# Side-chain swaps in an antibody against a BspA family protein

The target was a bacterial BspA family leucine-rich repeat surface protein, possibly a single domain of it: MKYKPQTKEELKKLVEDESIYLGDIDTSLITDMSILFYESLRKDFKGIEKWDTSNVKNMQNMFSNAVYFNHNIEKWNVSKVENMGAMFLRCLDFNQPLNDWNVSDVKDMSAMFALAESFNMPLNKWNTCNVFDMRAMFNMALNFN

The starting antibody Fv, with its heavy (H:) and light (L:) chains each numbered sequentially, was: VH: QVQLQESGPGLVKPSETLSLTCTVSGFPVSKSEWHWVRQAPGKGLEWLGVIYRTGRTAYNTPFTSRLTISVDTSKNQFSLKLSSVTAADTAVYYCARDGSFYLGHWGQGTLVTVSS VL: EIVLTQSPDFQSVTPKEKVTITCRASQSVLNFLHWYQQKPDQSPKLLIKHATTLESGIPSRFSGSGSGTDFTLTINSLEAEDAATYYCQQFLYMPFTFGQGTKLEIK

Structure prediction before any mutation:
């Protein structure tokens, strides 16, 4: 691991530099990944699947309007995440499996997949008993069935 | 500063195709989302559709069989084609830029009259 | 389809008065509600984005409030140039929709 950011601000600077391989970033100290790729034009997310998300509590808007994002993140440990509101809002290409995520601590999923026109993966294993806001969660584009 | 300008014929015959172009200056057409909105005389605003920077489109339900929105990156333009028009399609047509889930930049609008 | 209902449809107003326009959504649109001003023979102009955020270059007498289903546009101390039609617009559910409009005229 070449980089070990201690703050969200340090992590954000690293991800904005597209010359940095995302797999070289040790994210184990990060608890807040909200807005990290908000409106990002990045097309290559290789290495992000290796991120340690086990201490992350907030992923709000993490990929909101990241229109090219479509990388497999099914192995992420999201068990401590409390906020996934708008996490994939208008991620037009995103269609990756998420069914194995432990979302039992999540409280907010509002707009999580709103306008995510390609998303059509099963989520039937999710335990959403603690979610208090699911409004517009599946306001999918015209391709959702 | 971003500027949008609609152009095209102001008169179209029934059953023919309405065709408009929006010329964009001050911003690359390939790096934003672009919308068409229309307003019949004396009426409110009606959203027609969007083209995303990925090339995907989405159209308002009544228009899915008649509407095509496309982009020409070499001319920094996007366009609208509405086939099989009737008098009900008489309106001012606006192009608009979407960047963060609102329409912050609008063209001046162009009136298209559908009449024999 | 989300219906946005504005109130009032029309209001005759005196300069310097406070003007309040409401927009009610048929279901929650979170904060994806925007306000536009349209003067005669002009294109719409963005005033307020995301319910409460004033667009750059818009006078501070304009403000927005609300979230979810109930939204308000306020003009504090109306100016003569504020005579226009005002539209709310939601940008969360396709098809994207506008309110029917509120016309303000100067007494």
């Amino acid at each position: 691991m070449k980089y070990k950011p201690q703050t969200k601000e340090e992590l954000k600077k690293l991800v904005e530099d597209e010359s940095i391989y995302l797999g070289d970033i040790d994210t184990s100290l990060i608890t807040d990944m909200s807005i990290l790729f908000y409106e990002s034009l990045r097309k290559d997310f290789k290495g992000i699947e290796k991120w340690d998300t086990s201490n992350v509590k907030n992923m709000q808007n993490m990929f909101s309007n990241a229109v090219y994002f479509n990388h497999n993140i099914e192995k992420w440990n999201v068990s401590k995440v409390e906020n996934m509101g708008a996490m994939f809002l208008r991620c037009l290409d995103f269609n990756q499996p998420l069914n194995d995520w432990n979302v039992s601590d999540v409280k907010d999923m509002s707009a999580m997949f709103a306008l995510a026109e390609s998303f059509n993966m099963p989520l039937n294993k999710w335990n959403t008993c603690n979610v208090f806001d699911m409004r517009a969660m599946f306001n999918m584009a015209l391709n959702f069935n | 500063q971003v500027q949008l300008q609609e152009s095209g014929p102001g008169l179209v015959k029934p059953s023919e195709t309405l065709s408009l172009t929006c010329t964009v200056s001050g911003f690359p057409v390939s790096k934003s989302e672009w919308h068409w909105v229309r307003q019949a005389p004396g009426k409110g605003l009606e959203w027609l559709g969007v083209i995303y920077r990925t090339g995907r489109t989405a159209y308002n339900t009544p228009f899915t069989s008649r509407l095509t929105i496309s982009v020409d990156t070499s001319k920094n333009q996007f366009s609208l084609k509405l086939s099989s028009v009737t008098a009900a399609d008489t309106a001012v047509y606006y192009c608009a830029r979407d960047g963060s889930f609102y329409l912050g930049h609008w063209g001046q609008g162009t009136l298209v009259t559908v009449s024999s | 389809e989300i219906v946005l209902t504005q109130s009032p449809d029309f209001q005759s107003v005196t300069p310097k008065e406070k003007v309040t326009i409401t927009c009610r959504a048929s279901q929650s649109v979170l904060n994806f509600l925007h306000w536009y001003q349209q003067k005669p023979d002009q294109s719409p102009k963005l005033l307020i984005k995301h319910a409460t955020t004033l667009e750059s270059g818009i006078p501070s007498r304009f403000s927005g409030s609300g979230s979810g289903t109930d939204f308000t546009l306020t003009i504090n101390s109306l100016e003569a140039e504020d005579a226009a039609t005002y539209y709310c617009q939601q940008f969360l559910y396709m098809p994207f929709t506008f309110g029917q409009g509120t016309k303000l005229e100067i007494k």

All structures and all effects on binding were computed rather than measured.

## Variant 1

H:E33->H + H:A58->D was applied to the starting design, the initial reference. The glutamate had grazed target V67 and R90, and the alanine target E117. Predicted affinity fell sharply. The variant could not be placed reliably on the target, so no new contacts were available to explain why.

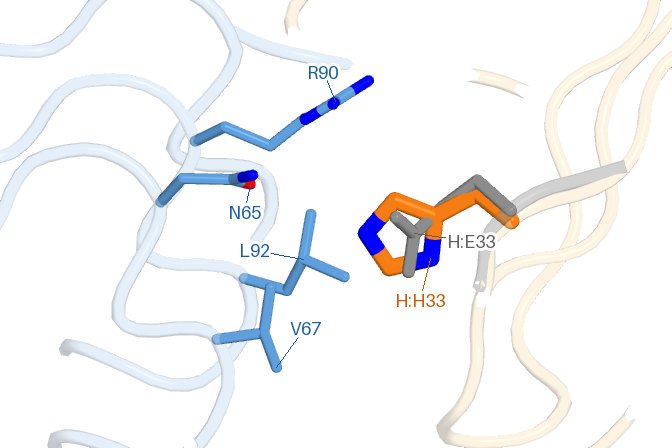
H:E33->H laid onto the reference pose near target N65, V67 and R90, with the old side chain gray, the new one orange and the target blue. Here and below, any dashes link polar atoms that lie close in one sampled model; the description keeps to bonds found in a majority of the models.

## Variant 2

L:L92->F + L:Y93->W enlarged two CDR-L3 residues that had rested against target A136 and engaged N139. The pair was computed to be strongly unfavorable. No dependable complex emerged, possibly because this patch had little room for larger side chains.

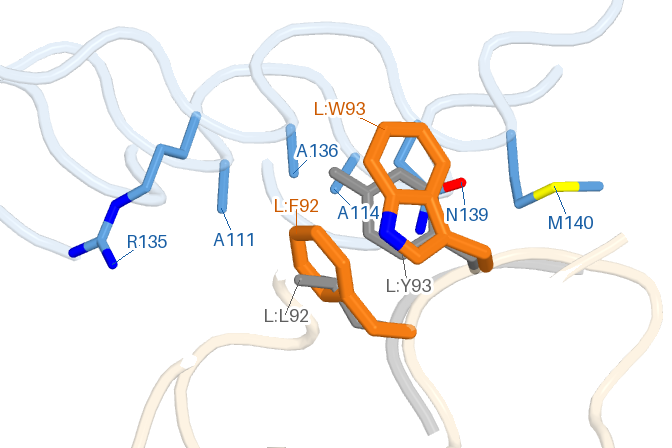
L:L92->F + L:Y93->W near target A136, N139 and M140.

## Variant 3

H:E33->S + H:A58->D + H:G99->K combined the two lightly engaged positions of variant 1 with a glycine whose backbone had hydrogen-bonded to target N65. Predicted affinity dropped steeply. The binding geometry was uncertain, and no single swap could be blamed.

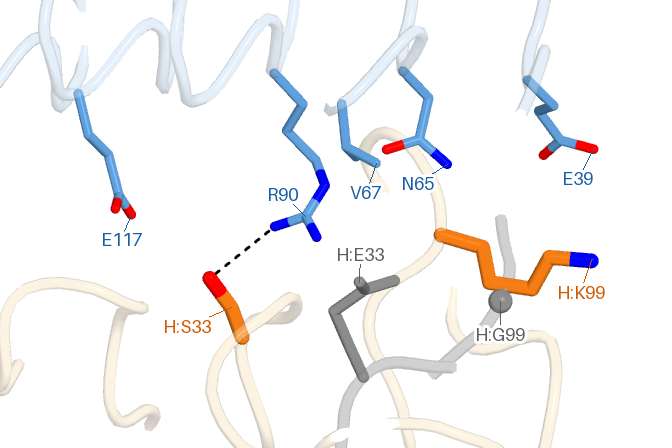
H:G99->K + H:E33->S near target E39, N65 and R90.

## Variant 4

H:G99->N + L:L92->T replaced residues with backbone hydrogen bonds to target N65 and N139, respectively. The computed effect was highly unfavorable, and the model gave no trustworthy contacts. Threonine, shorter and more polar than leucine, may have covered target A136 poorly.

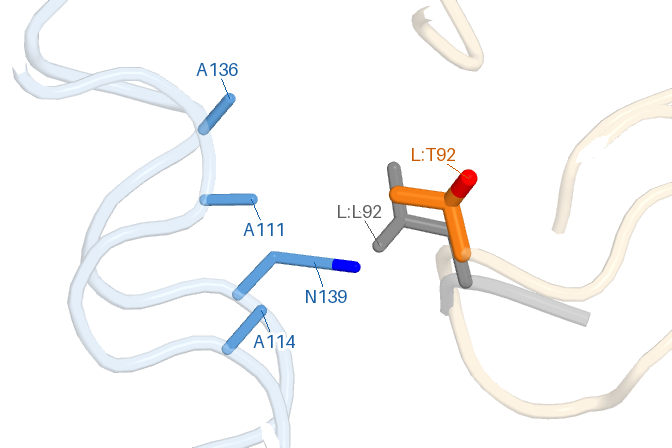
L:L92->T near target A114, A136 and N139.

## Variant 5

H:Y59->N + H:D98->S changed a tyrosine with no lasting target contact and an aspartate salt-bridged to target R90. Predicted affinity fell far below the reference. The complex was poorly defined, but serine cannot form a salt bridge, making the lost charge a plausible cause.

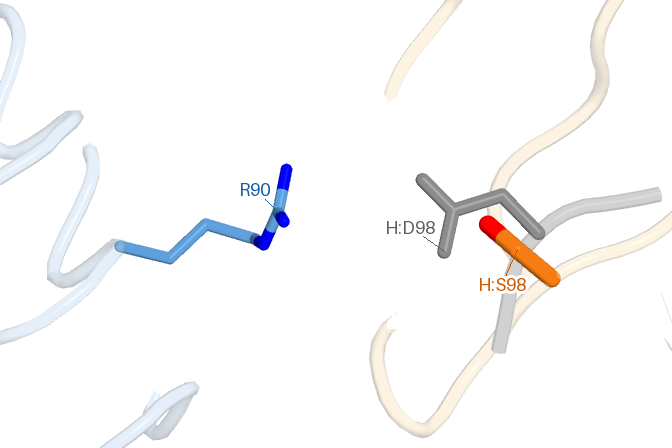
H:D98->S beside target R90.

## Variant 6

In H:P28->S + L:L92->F, the proline had lacked a stable partner, while the leucine had leaned on target A136. The result was computed to be very unfavorable, with no reliable placement. Sharing L:L92->F with variant 2 cast suspicion on the phenylalanine, though neither variant isolated it.

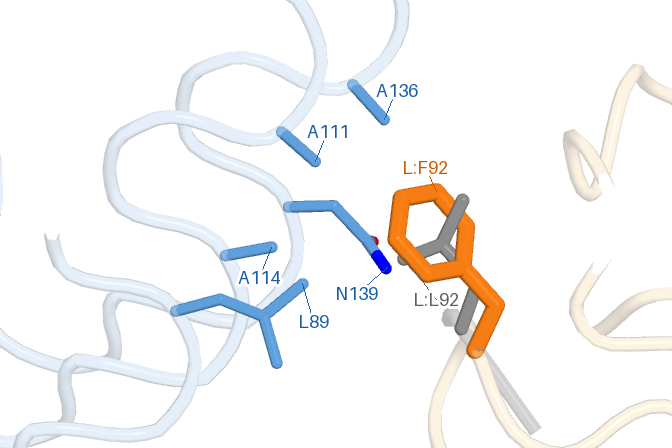
L:L92->F near target L89, A136 and N139.

## Variant 7

H:R53->K + L:F91->Y + L:Y93->T altered both chains. The arginine had lain across target L41, V67 and Y68, the phenylalanine had brushed target R90, and the tyrosine had covered target A136 and N139. Predicted affinity fell heavily. The pose was unresolved, although losing the L:Y93 ring may have contributed.

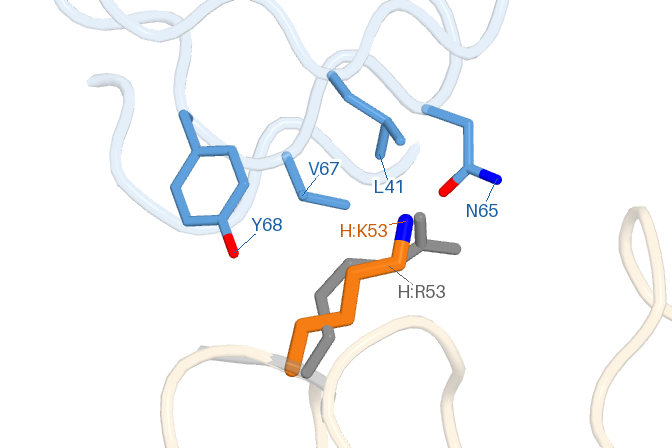
H:R53->K laid onto the reference pose near target L41, V67 and Y68.

## Variant 8

H:G99->P + L:S28->P + L:F91->V replaced residues that had, in turn, hydrogen-bonded to target N65, hydrogen-bonded to R135 and skimmed R90. The set was computed to be strongly unfavorable and gave no credible complex. Proline restricts the backbone and lacks an amide hydrogen, so either loop might have been distorted.

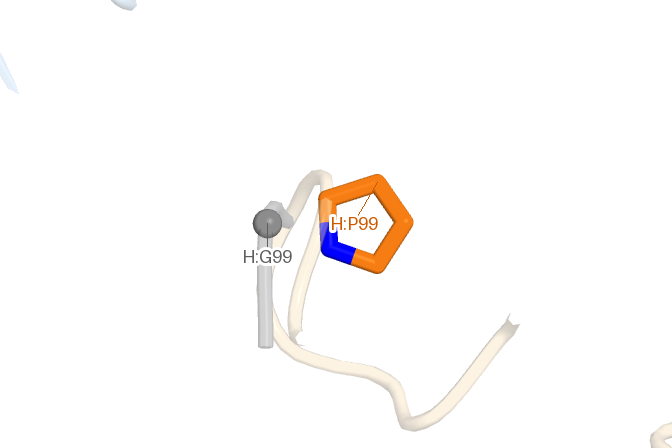
H:G99->P, with no target residue close enough to be drawn.

## Variant 9

H:T54->M + H:F101->R exchanged a threonine seated against target V67 and Y68 and a ring nestled among target N65, L89 and R90. Predicted affinity plunged. The new contacts were uncertain, but an arginine here would sacrifice aromatic packing and could repel target R90.

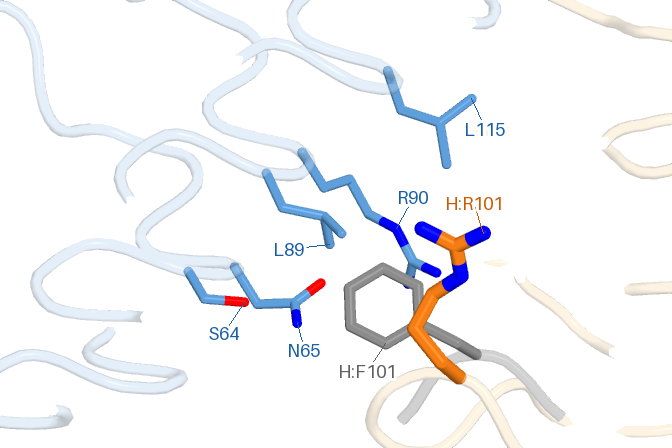
H:F101->R near target N65, L89 and R90.

## Variant 10

H:R56->H + H:F101->R + L:F32->I involved an arginine that had salt-bridged to target D93 and hydrogen-bonded to S118 and the L92 backbone. Both phenylalanines had touched target L89. The computed outcome was very unfavorable, without a settled pose. Losing that polar network, the rings, or both could account for it.

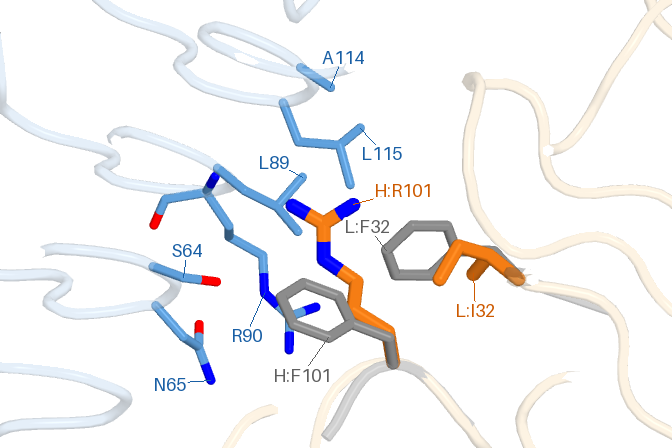
H:F101->R + L:F32->I laid onto the reference pose near target L89, R90 and L115.

## Variant 11

H:K31->R + H:D98->E kept both charges. The lysine had made no persistent contact, and the aspartate had paired with target R90. Predicted affinity rose, and this variant became the reference.

H:R31 now lay against target L41, H:E98 retained the salt bridge, and H:S100 gained a hydrogen bond to target Y38. The longer side chains may have improved reach while preserving the charge pairing, though their contributions were not separated.

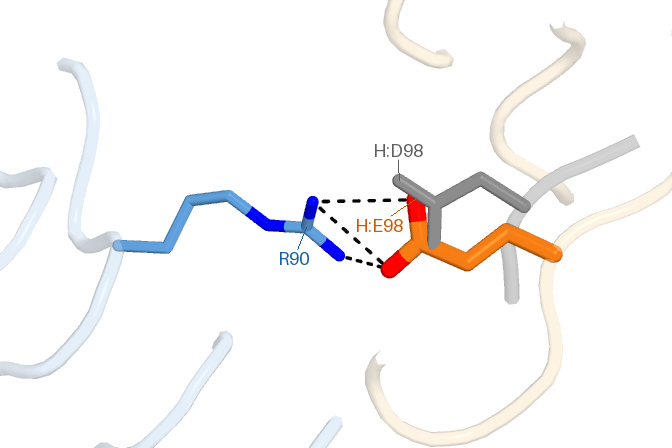
H:D98->E beside target R90.

## Variant 12

H:Y52->M + H:T54->L was made on the new reference. The tyrosine had pressed against target R90 and L92 and hydrogen-bonded to E117, while the threonine had met target V67 and Y68. Predicted affinity fell sharply, and the placement was unreliable. Hydrophobic character alone may not have replaced the original shapes and hydroxyl groups.

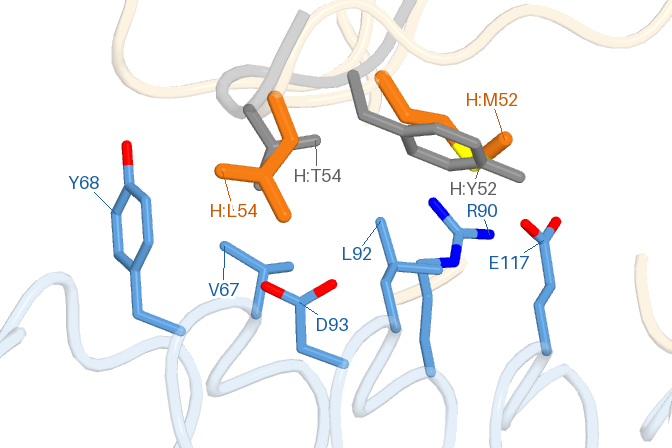
H:Y52->M + H:T54->L near target V67, Y68, R90 and E117.

## Variant 13

H:R56->F + L:Y93->S replaced an arginine that by now bridged target D93 and E117 and touched L92, along with the tyrosine over target A136 and N139. This was computed to be highly unfavorable. No convincing complex formed, perhaps because the acidic patch lost its countercharge and serine offered little packing surface.

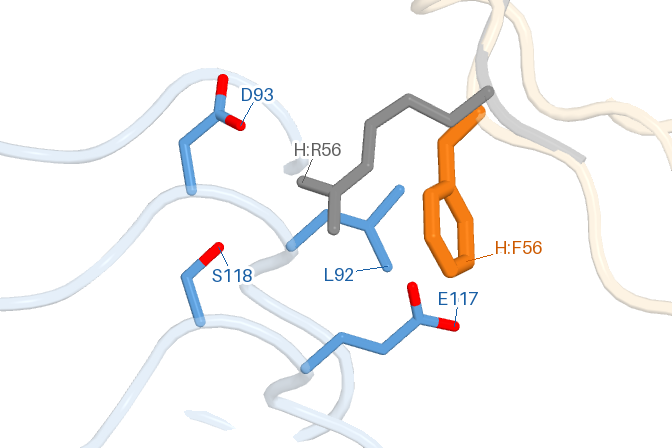
H:R56->F laid onto the reference pose near target L92, D93, E117 and S118.

## Variant 14

H:S32->A + H:R53->A + H:G99->K spanned the three heavy-chain CDRs. The serine had no regular partner, the arginine had covered target L41, V67 and Y68, and the glycine by then only grazed target E39. Predicted affinity rose greatly, and all three swaps entered the reference.

H:A32 still lacked a partner, H:A53 just brushed target L41 and Y68, and H:K99 scarcely reached target E39. Neighboring H:S100 gained a backbone hydrogen bond to E39. The swapped residues' own contacts did not explain so large a gain; the loops may have settled more comfortably. H:G99->K had also appeared in variant 3, so that loss was poor evidence against the lysine itself.

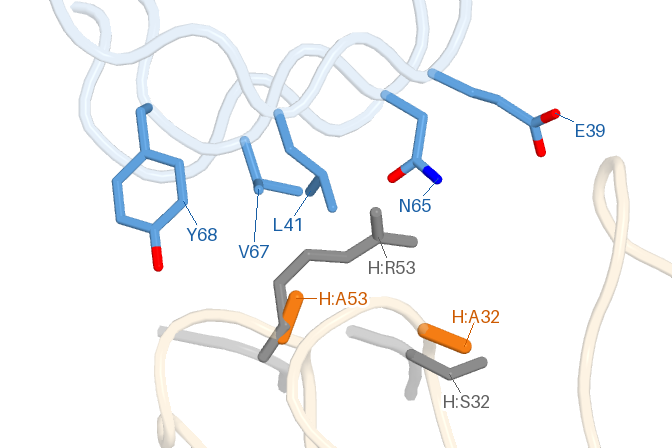
H:R53->A + H:S32->A near target L41, V67 and Y68.

## Variant 15

H:E33->H + H:A58->D repeated the swaps of variant 1 on the current reference. Here the glutamate had hydrogen-bonded to target N65 and salt-bridged to R90, while the alanine had no consistent contact. The pair was computed to be favorable and was carried forward.

H:H33 rested on target V67, and H:D58 sat near the like-charged target E117. Trading a salt bridge for packing and possible repulsion did not obviously explain the gain. The reversal from variant 1 showed that the outcome depended on the intervening swaps, which perhaps repositioned the loops to accommodate histidine.

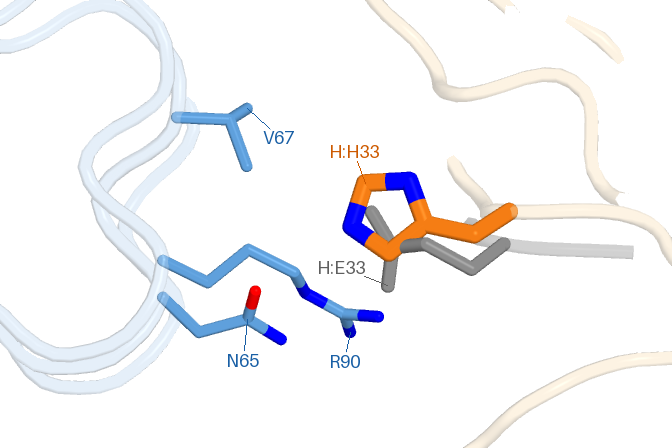
H:E33->H near target N65, V67 and R90.

## Variant 16

H:T54->R + H:S100->N + H:F101->E changed the threonine against target V67 and Y68, the serine hydrogen-bonded to target E39, and the ring among target N65, L89 and R90. Predicted affinity fell steeply, leaving the reference unchanged.

H:R54 kept the threonine's partners, reached target L92 and salt-bridged to D93. H:N100 hydrogen-bonded to target Y38 but held E39 only through its backbone. H:E101 hydrogen-bonded to target Y38 and N65 and still touched L89, but no longer R90. H:A53 also lost a backbone hydrogen bond to target Y68. The added polar contacts probably could not repay these losses and the cost of stripping water from new charges.

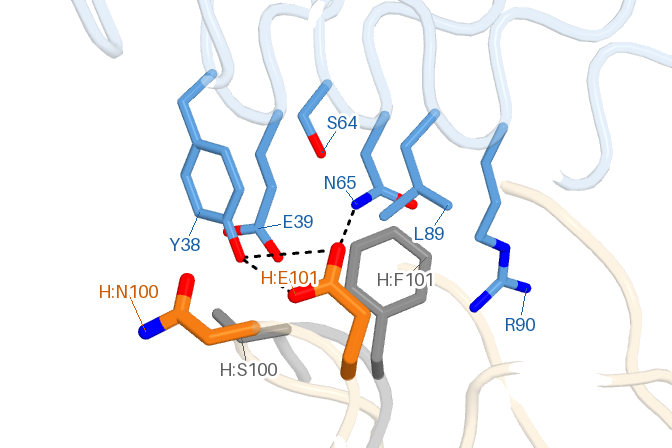
H:F101->E + H:S100->N near target Y38, E39, N65 and L89.

## The resulting design

Variant 15 was the best overall, with predicted affinity far above the start. It carried H:K31->R + H:S32->A + H:E33->H + H:R53->A + H:A58->D + H:D98->E + H:G99->K, and its interface was modelled with confidence.

Its sequence was: VH: QVQLQESGPGLVKPSETLSLTCTVSGFPVSRAHWHWVRQAPGKGLEWLGVIYATGRTDYNTPFTSRLTISVDTSKNQFSLKLSSVTAADTAVYYCAREKSFYLGHWGQGTLVTVSS VL: EIVLTQSPDFQSVTPKEKVTITCRASQSVLNFLHWYQQKPDQSPKLLIKHATTLESGIPSRFSGSGSGTDFTLTINSLEAEDAATYYCQQFLYMPFTFGQGTKLEIK

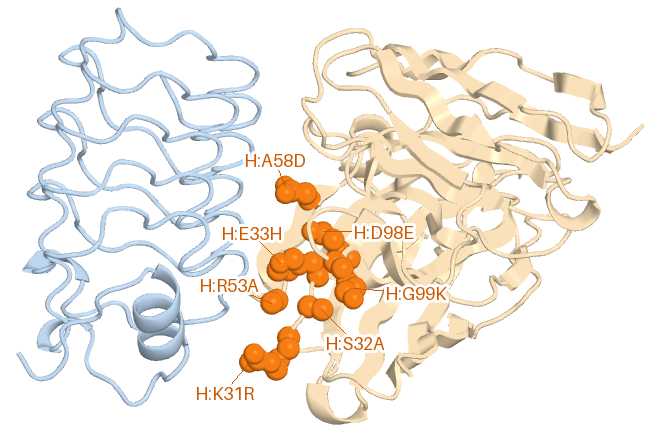
The final complex, with the target pale blue, the binder pale orange and the side chains that differ from the start as orange spheres.

## What the predictions favored

Around target L89, R90 and L92, the predictions favored aromatic rings at H:Y52, H:F101 and L:F32. They also favored complementary charges, with acidic H:E98 facing target R90 and basic H:R56 facing target D93 and E117.

Along target L41, V67 and Y68, the preferred combination was H:R31 and H:H33 with compact H:A53 and H:T54, while small, polar H:S100 held target E39. The light chain fared best unchanged: L:S28 and L:L30 met target R135, L:L92 and L:Y93 covered target A136 and N139, and hydrophobic L:M94 and L:F96 lay against target L115.

The predictions disfavored variants that put a charge at H:F101, enlarged H:T54, removed the charge at heavy positions 56 or 98, introduced loop prolines, or replaced H:Y52, L:L92 or L:Y93. Because every swap was tried alongside others, these preferences describe combinations, and a rejected swap may deserve another try once its neighbors have changed.